# Side-chain replacements in a minibinder against a Rhodobacterales response regulatory domain

The site on this target, a response regulatory domain-containing protein from Rhodobacterales, posed a mixed chemical problem. Aromatic and aliphatic side chains lay beside aspartates, serines and a glycine-containing loop, so a binder had to cover nonpolar surface while accommodating polar groups that are costly to remove from water.

Target sequence: MPVLIVESNPELGELWKRHLERLGMTVFRVETDTAAIHTLRERQVRIIVLNVVLKDGGAFAVADYANYRYPKMKVIFVSSSSFFTDGSIFTLAGNACAYLPSSTPPDDLAAMVEYHAARD

Starting sequence of the 84-residue helical minibinder: SPQKEIFDAMTPEQKAEGKQLVLKAIKEGSPESLRKQIRELGESLISNGLTAGGVDLDPDDPPSMADVANIFVMLVVEVEKELQ

The two are predicted to dock like this:
Amino acid sequence: MPVLIVESNPELGELWKRHLERLGMTVFRVETDTAAIHTLRERQVRIIVLNVVLKDGGAFAVADYANYRYPKMKVIFVSSSSFFTDGSIFTLAGNACAYLPSSTPPDDLAAMVEYHAARD
Amino acid sequence: SPQKEIFDAMTPEQKAEGKQLVLKAIKEGSPESLRKQIRELGESLISNGLTAGGVDLDPDDPPSMADVANIFVMLVVEVEKELQ
Repeated sequence: MPVLIVESNPELGELWKRHLERLGMTVFRVETDTAAIHTLRERQVRIIVLNVVLKDGGAFAVADYANYRYPKMKVIFVSSSSFFTDGSIFTLAGNACAYLPSSTPPDDLAAMVEYHAARD
Repeated sequence: SPQKEIFDAMTPEQKAEGKQLVLKAIKEGSPESLRKQIRELGESLISNGLTAGGVDLDPDDPPSMADVANIFVMLVVEVEKELQ
């Protein structure tokens, strides 16, 4: 199952990548919206783990591109911000299937990826 | 990133106005209020964009909802830093 991680913090992104790969997933990891969109054009991706706060600020550009070009692709949003915990801002992205804190344990993240990637 | 260029070009006054919209969305705490404040941010950016920071916004090709949502998130991050 191919997963794209979009996370500007390289330590967190690598932690998630290593954990998901140990569970048998194919994982691409990028740090910016531009690199994410490039990866979506070049690779098959089933689900995106997307930090809402990226260093270039383009998280909703990634979600919007994925929704337009690949309507069945799903997005799990992650955030460290307390202002996003009710999930209302993620209703702006029709392909958002979940929102999680950035502190979510990697095992819980993996379970969410498996659950949502298996559903239409 | 067009959203980052716009955000970096906003004046302190434009950012302060945007932060008031963020605070209103937080205070009201509803999806309807959130969407309203994001729409108002987009309208404000078009209205003031020709005067700030050398970034010209084309009124005939306005920023998308996704672009405005991205800028709104950047403002939320600044509000959070200021409250800490």

All structures and outcomes were computed rather than measured, with each effect judged by comparing predicted interfaces. In the starting model, binder helix 4 ran across target F60, V52, V53 and F84, helices 2 and 3 met target F83, S88 and L92, and the N-terminus reached target D33 and D56. Each step modified the running best.

1. With K4→R + V76→Q, the design was predicted to bind far more weakly. In helix 1, K4 had only grazed target K55 and D56, whereas V76 in helix 4 had rested against target F83. The variant could not be placed reliably. A polar amide may have suited that aromatic surface poorly, but the two replacements were not separated.

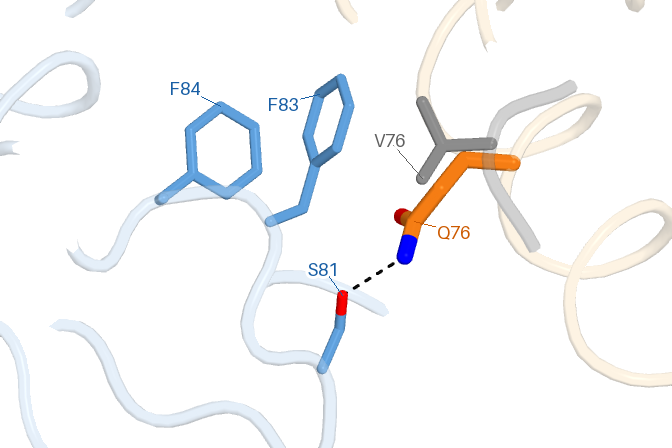
V76→Q beside target S81, F83 and F84, with the old side chain in gray, the new one in orange and target residues in blue. Dashes in these pictures mark polar contacts in a single prediction; only those that persist from model to model count as bonds in the text.

2. E80→L, in helix 4, lowered predicted affinity. The glutamate had hydrogen-bonded to target S81, which leucine merely brushed, suggesting that this position needed a polar partner for the serine. Contacts with target D56 and G57 also disappeared elsewhere.

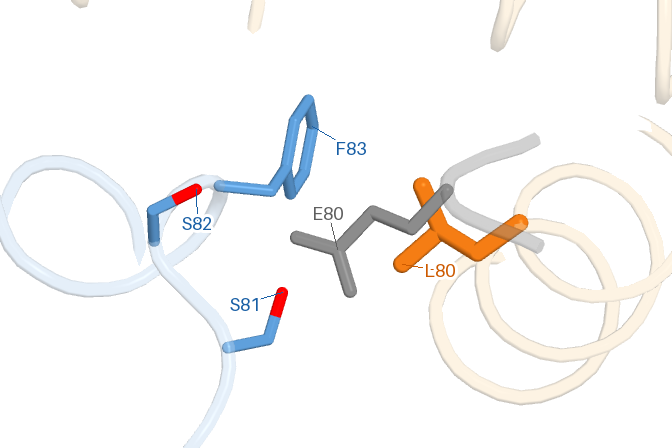
E80→L near target S81, S82 and F83.

3. A66→W + N70→T, both in helix 4, underperformed severely in silico. A66 had fitted against target F60 and D64, and N70 had hydrogen-bonded to the backbone of target A59 and F60. No dependable complex emerged. Tryptophan may have been too bulky, threonine too short to reach the backbone, or both.

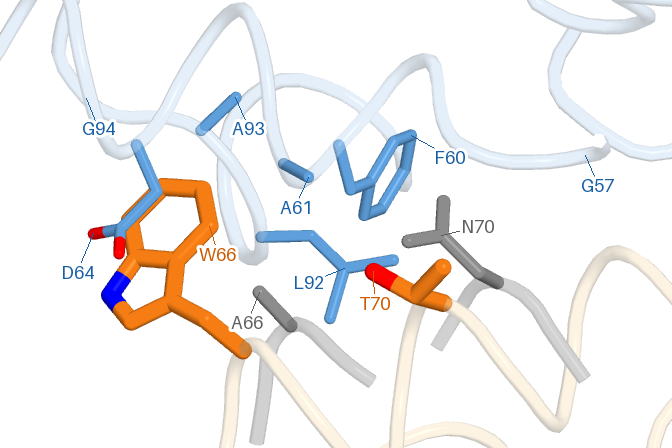
A66→W + N70→T among target residues including G57, F60, A61 and D64.

4. I26→L, in helix 2, left predicted binding essentially unchanged and was not kept. Both isomers lay against target F83, and binder V22 now touched that ring too. Moving the branch point of the side chain apparently mattered little.

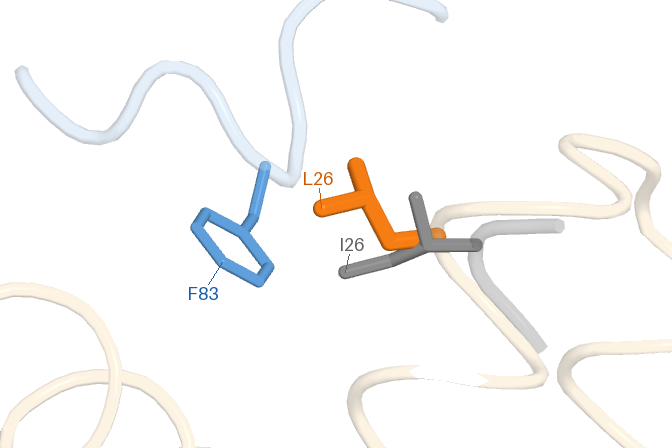
I26→L beside target F83.

5. I26→K was predicted to improve binding and gave a new running best. Lysine retained the contact with target F83, and binder V22 again joined it. Because leucine had done the same, the contacts did not explain the gain. Possibly lysine's methylene groups covered the ring while its charged tip remained favorably solvated.

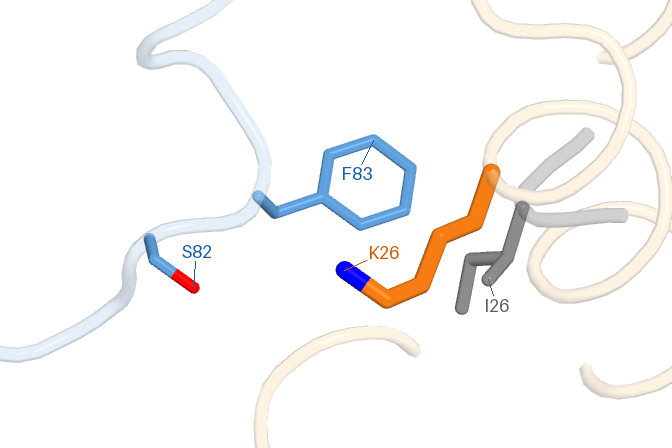
I26→K beside target S82 and F83.

6. P31→D + N70→M was expected to give a much weaker binder. P31 in helix 3 had touched target T91, while N70 had hydrogen-bonded to the backbone of target G57, A59 and F60. The variant's placement was uncertain. Methionine could hardly reproduce the amide's bonds, a plausible cause, although the new charge at position 31 may have contributed.

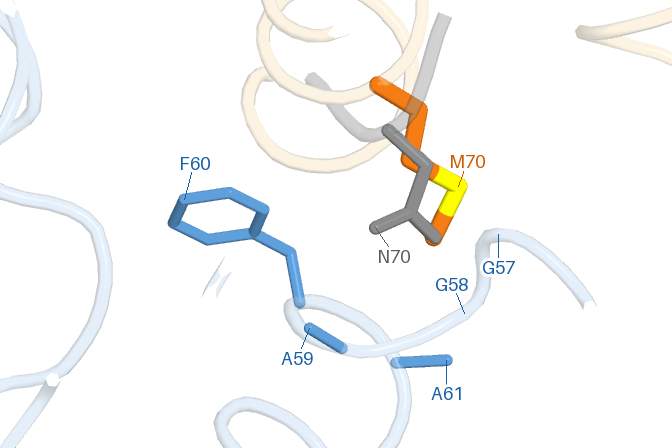
N70→M alongside target G57, G58, A59, F60 and A61.

7. Predicted affinity fell with S1→K + E80→H. At the N-terminus, lysine exchanged serine's hydrogen bond to the target D56 backbone for salt bridges with target D33 and D56. Histidine lost the bond to target S81 and found no lasting partner. That loss, which echoed step 2, may have outweighed any benefit from ion pairs that had to compete with water.

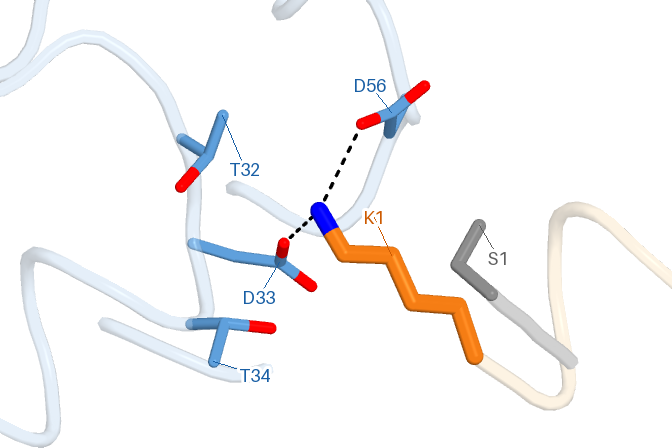
S1→K near target T32, D33, T34 and D56.

8. K26→G + A66→D was predicted to impair binding greatly. Glycine gave up nearly all contact with target F83. Aspartate still lay against target F60 and D64, but brought its negative charge close to that of D64. Repulsion and reduced coverage of F83, which binder F72 also left, were both credible causes, as was glycine's tendency to loosen helices.

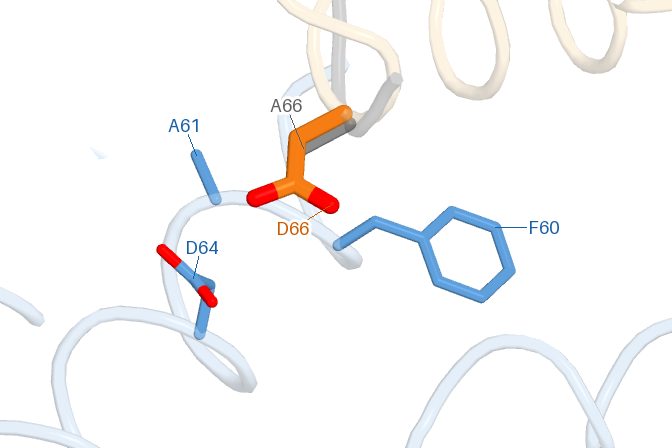
A66→D beside target F60, A61 and D64.

9. K26→A underperformed the running best in silico. Alanine still touched target F83, but binder Q3 lost its contacts with target D56 and G57, and binder N70 no longer met G57. A methyl group presumably covered the ring less fully than lysine had, though the link to those distant losses was unclear.

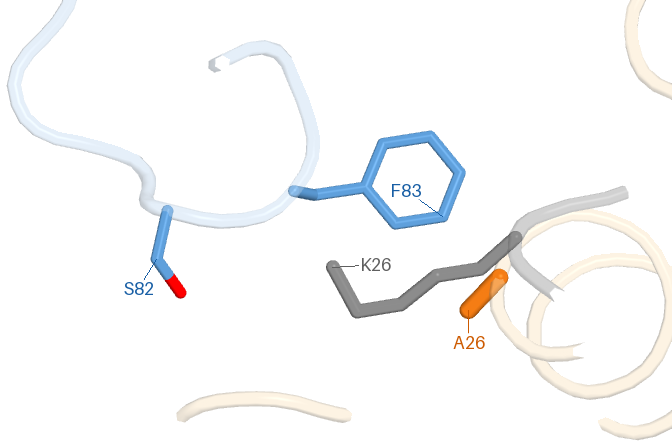
K26→A beside target S82 and F83.

10. Predicted affinity dropped sharply with M74→Y in helix 4. Methionine had lain against target G57, and tyrosine instead hydrogen-bonded to its backbone. Meanwhile, binder Q3 and N70 lost contacts with the same loop. The rigid ring may have fitted there less well than a flexible chain, at a cost that the new bond did not repay.

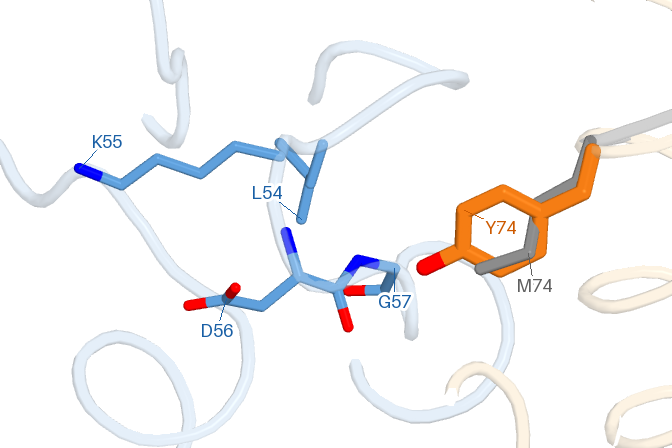
M74→Y alongside target L54, K55, D56 and G57.

11. The V73→I variant was predicted to bind more weakly. From the middle of helix 4, both side chains contacted target V52, F60 and F84, but with isoleucine, binder Q3 lost its hold on target D56 and G57. Valine may already have filled this hydrophobic recess, so that one more carbon shifted the binder.

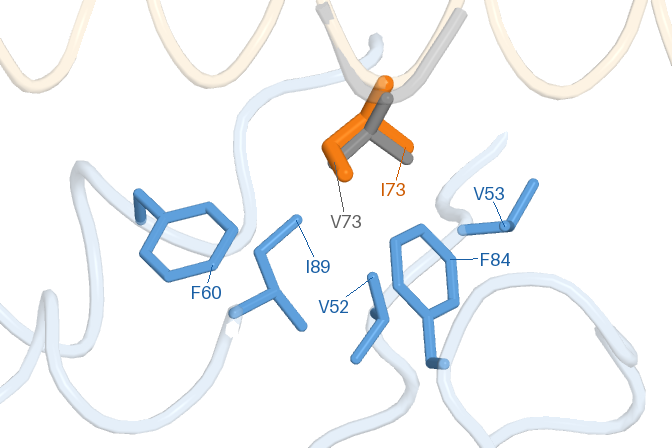
V73→I among target V52, V53, F60, F84 and I89.

12. S1→R + R35→F + A69→E underperformed by a wide margin in silico. S1 had hydrogen-bonded to the target D56 backbone, R35 in helix 3 had bonded to target T91, and A69 in helix 4 had sat against target F60. No trustworthy arrangement was obtained. Forcing a carboxylate against F60 was a likely liability, but it was not tested alone.

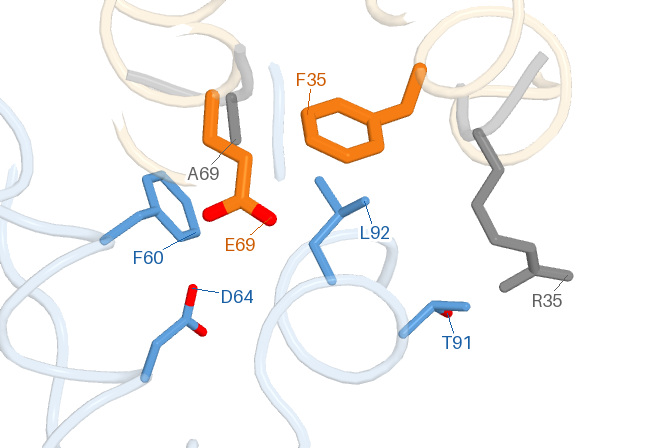
R35→F + A69→E with target F60, D64, T91 and L92.

13. L57→D, in a binder loop, raised predicted affinity and was carried forward. Neither residue made persistent contact with the target, so the interface offered no explanation. Aspartate may simply have suited the binder's own loop better.

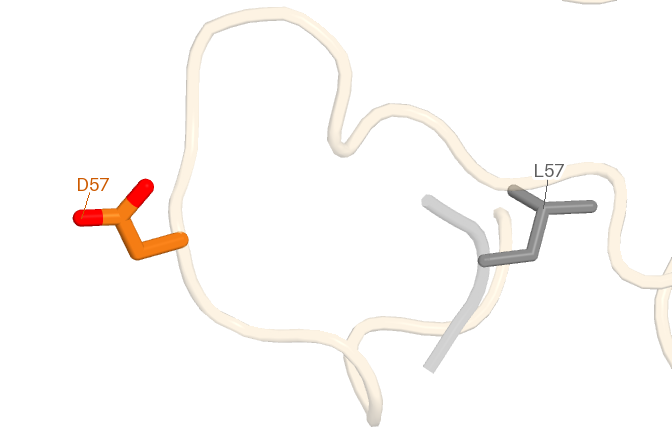
L57→D, with the old binder laid onto the new pose and no target residue close enough to be drawn.

14. K26→S + V76→F + V79→M was expected to yield a far weaker binder. Serine still touched target F83, and position 79 in helix 4 stayed out of the interface. V76 had contacted target F83 and F84, whereas phenylalanine met S81 and F83, and binder E80 no longer nestled against S81. The ring may have crowded this loop, although shortening K26 could also have hurt, as in step 9.

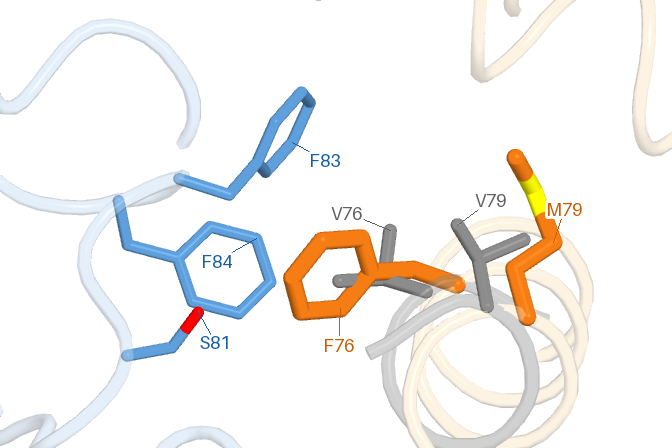
V76→F + V79→M with target S81, F83 and F84.

15. With L34→F + R35→K in helix 3, the design was predicted to bind more tightly and became the running best. Leucine had contacted target S88 and I89, while phenylalanine reached F84, S88 and L92. Lysine settled against target T91, which arginine had by then ceased to hold steadily. Broader nonpolar coverage plausibly helped, even though binder V73 lost target F84, but neither replacement could be credited individually.

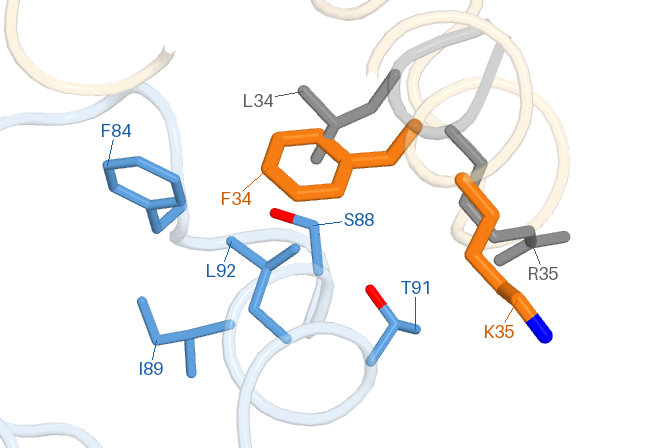
L34→F + R35→K beside target F84, S88, I89, T91 and L92.

16. A9→S, in helix 1, made no appreciable difference in silico and was not retained. Neither side chain engaged the target, consistent with a small hydroxyl being tolerated away from the interface. Binder E80 lost a contact with target F83 at no evident cost.

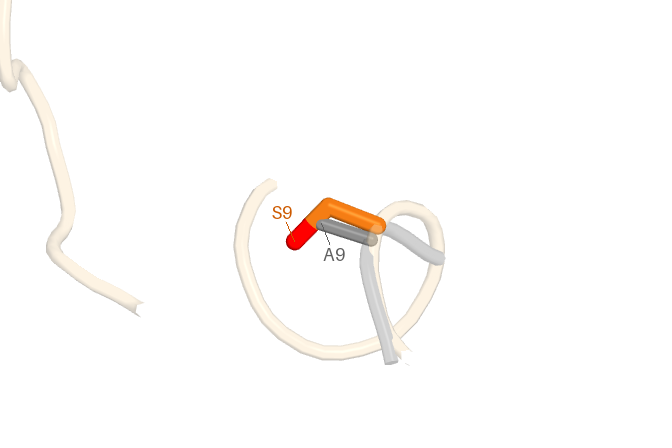
A9→S, with no target residue near enough to be drawn.

17. P59→L + P63→A + N70→D outperformed the running best in silico, and all three were kept. Binder loop position 59 remained clear of the target, and A63 in helix 4 only skimmed target D64. D70 preserved the hydrogen bonds to the backbone of target A59 and F60 and added one to A61. These residues began a helix, where free backbone NH groups generally suit a carboxylate. Such capping could explain the gain, but it was not isolated. Elsewhere, binder G29 and P31 gained contacts with target S88 and binder F34 reached target F83, while binder Q3 lost its contacts.

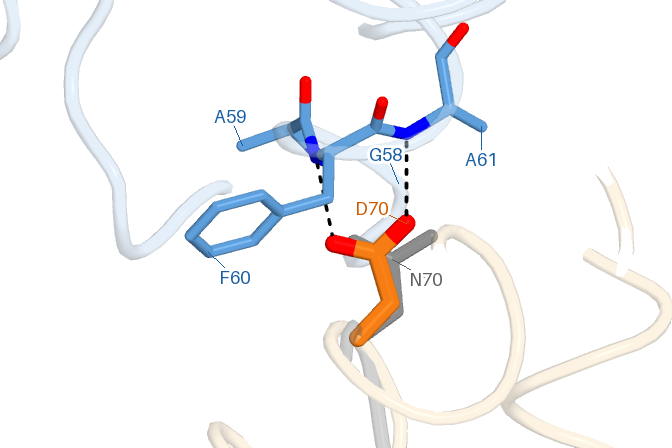
N70→D alongside target G58, A59, F60 and A61.

18. Predicted affinity stayed about level with P31→A + E78→L, and the pair was not adopted. Alanine in helix 3 kept proline's contact with target S88 but not with T91, while position 78 in helix 4 had no stable target partner before or after. The contact with T91 therefore seemed dispensable.

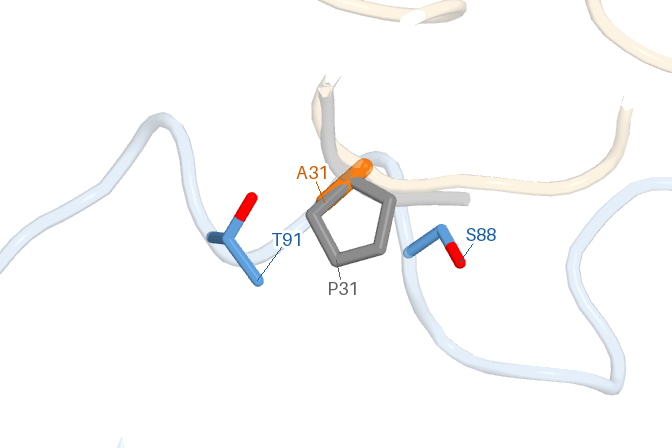
P31→A beside target S88 and T91.

The overall best design came from step 17 and was predicted to bind far more tightly than the start. It carried I26→K + L34→F + R35→K + L57→D + P59→L + P63→A + N70→D.

Final sequence: SPQKEIFDAMTPEQKAEGKQLVLKAKKEGSPESFKKQIRELGESLISNGLTAGGVDDDLDDPASMADVADIFVMLVVEVEKELQ

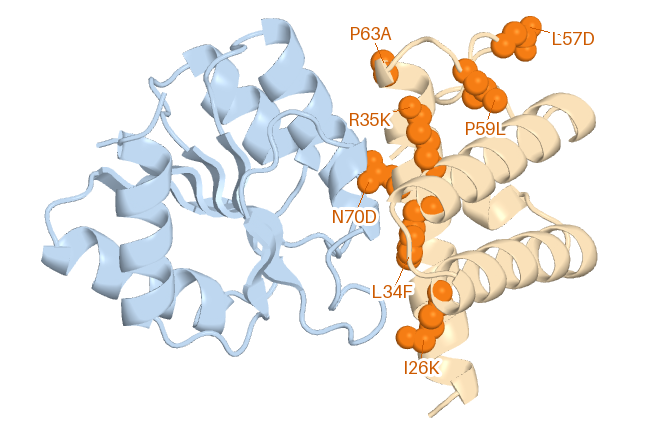
The whole final complex, with the target in pale blue, the binder in pale orange and side chains that differ from the start as orange spheres.

The predictions favored a binder whose helix 4 presented compact nonpolar side chains: A66 and A69 against target F60, V73 among target V52, F60 and F84, V76 against target F83 and F84, and V77 against target V53. Two polar anchors flanked this strip, with binder D70 accepting hydrogen bonds from the target backbone at A59 to A61 and binder E80 bonding to target S81 and the F83 backbone. Around target F83, the preferred design placed V22, F72, a long lysine at position 26 and an aromatic ring at position 34, the last introduced together with K35. Binder K35 and I38 covered target L92, and aspartate was favored over leucine at binder loop position 57 despite lying outside the interface.

The predictions disfavored enlarging binder V73, placing tyrosine at position 74, shortening K26 to alanine and removing the carboxylate of E80. Less directly, combined replacements argued against bulk or negative charge at binder positions 66 and 69, glutamine or phenylalanine at 76, and threonine or methionine at 70. An added hydrogen bond or salt bridge did not ensure better predicted binding, which appeared to depend on keeping the close nonpolar fit and both polar anchors together.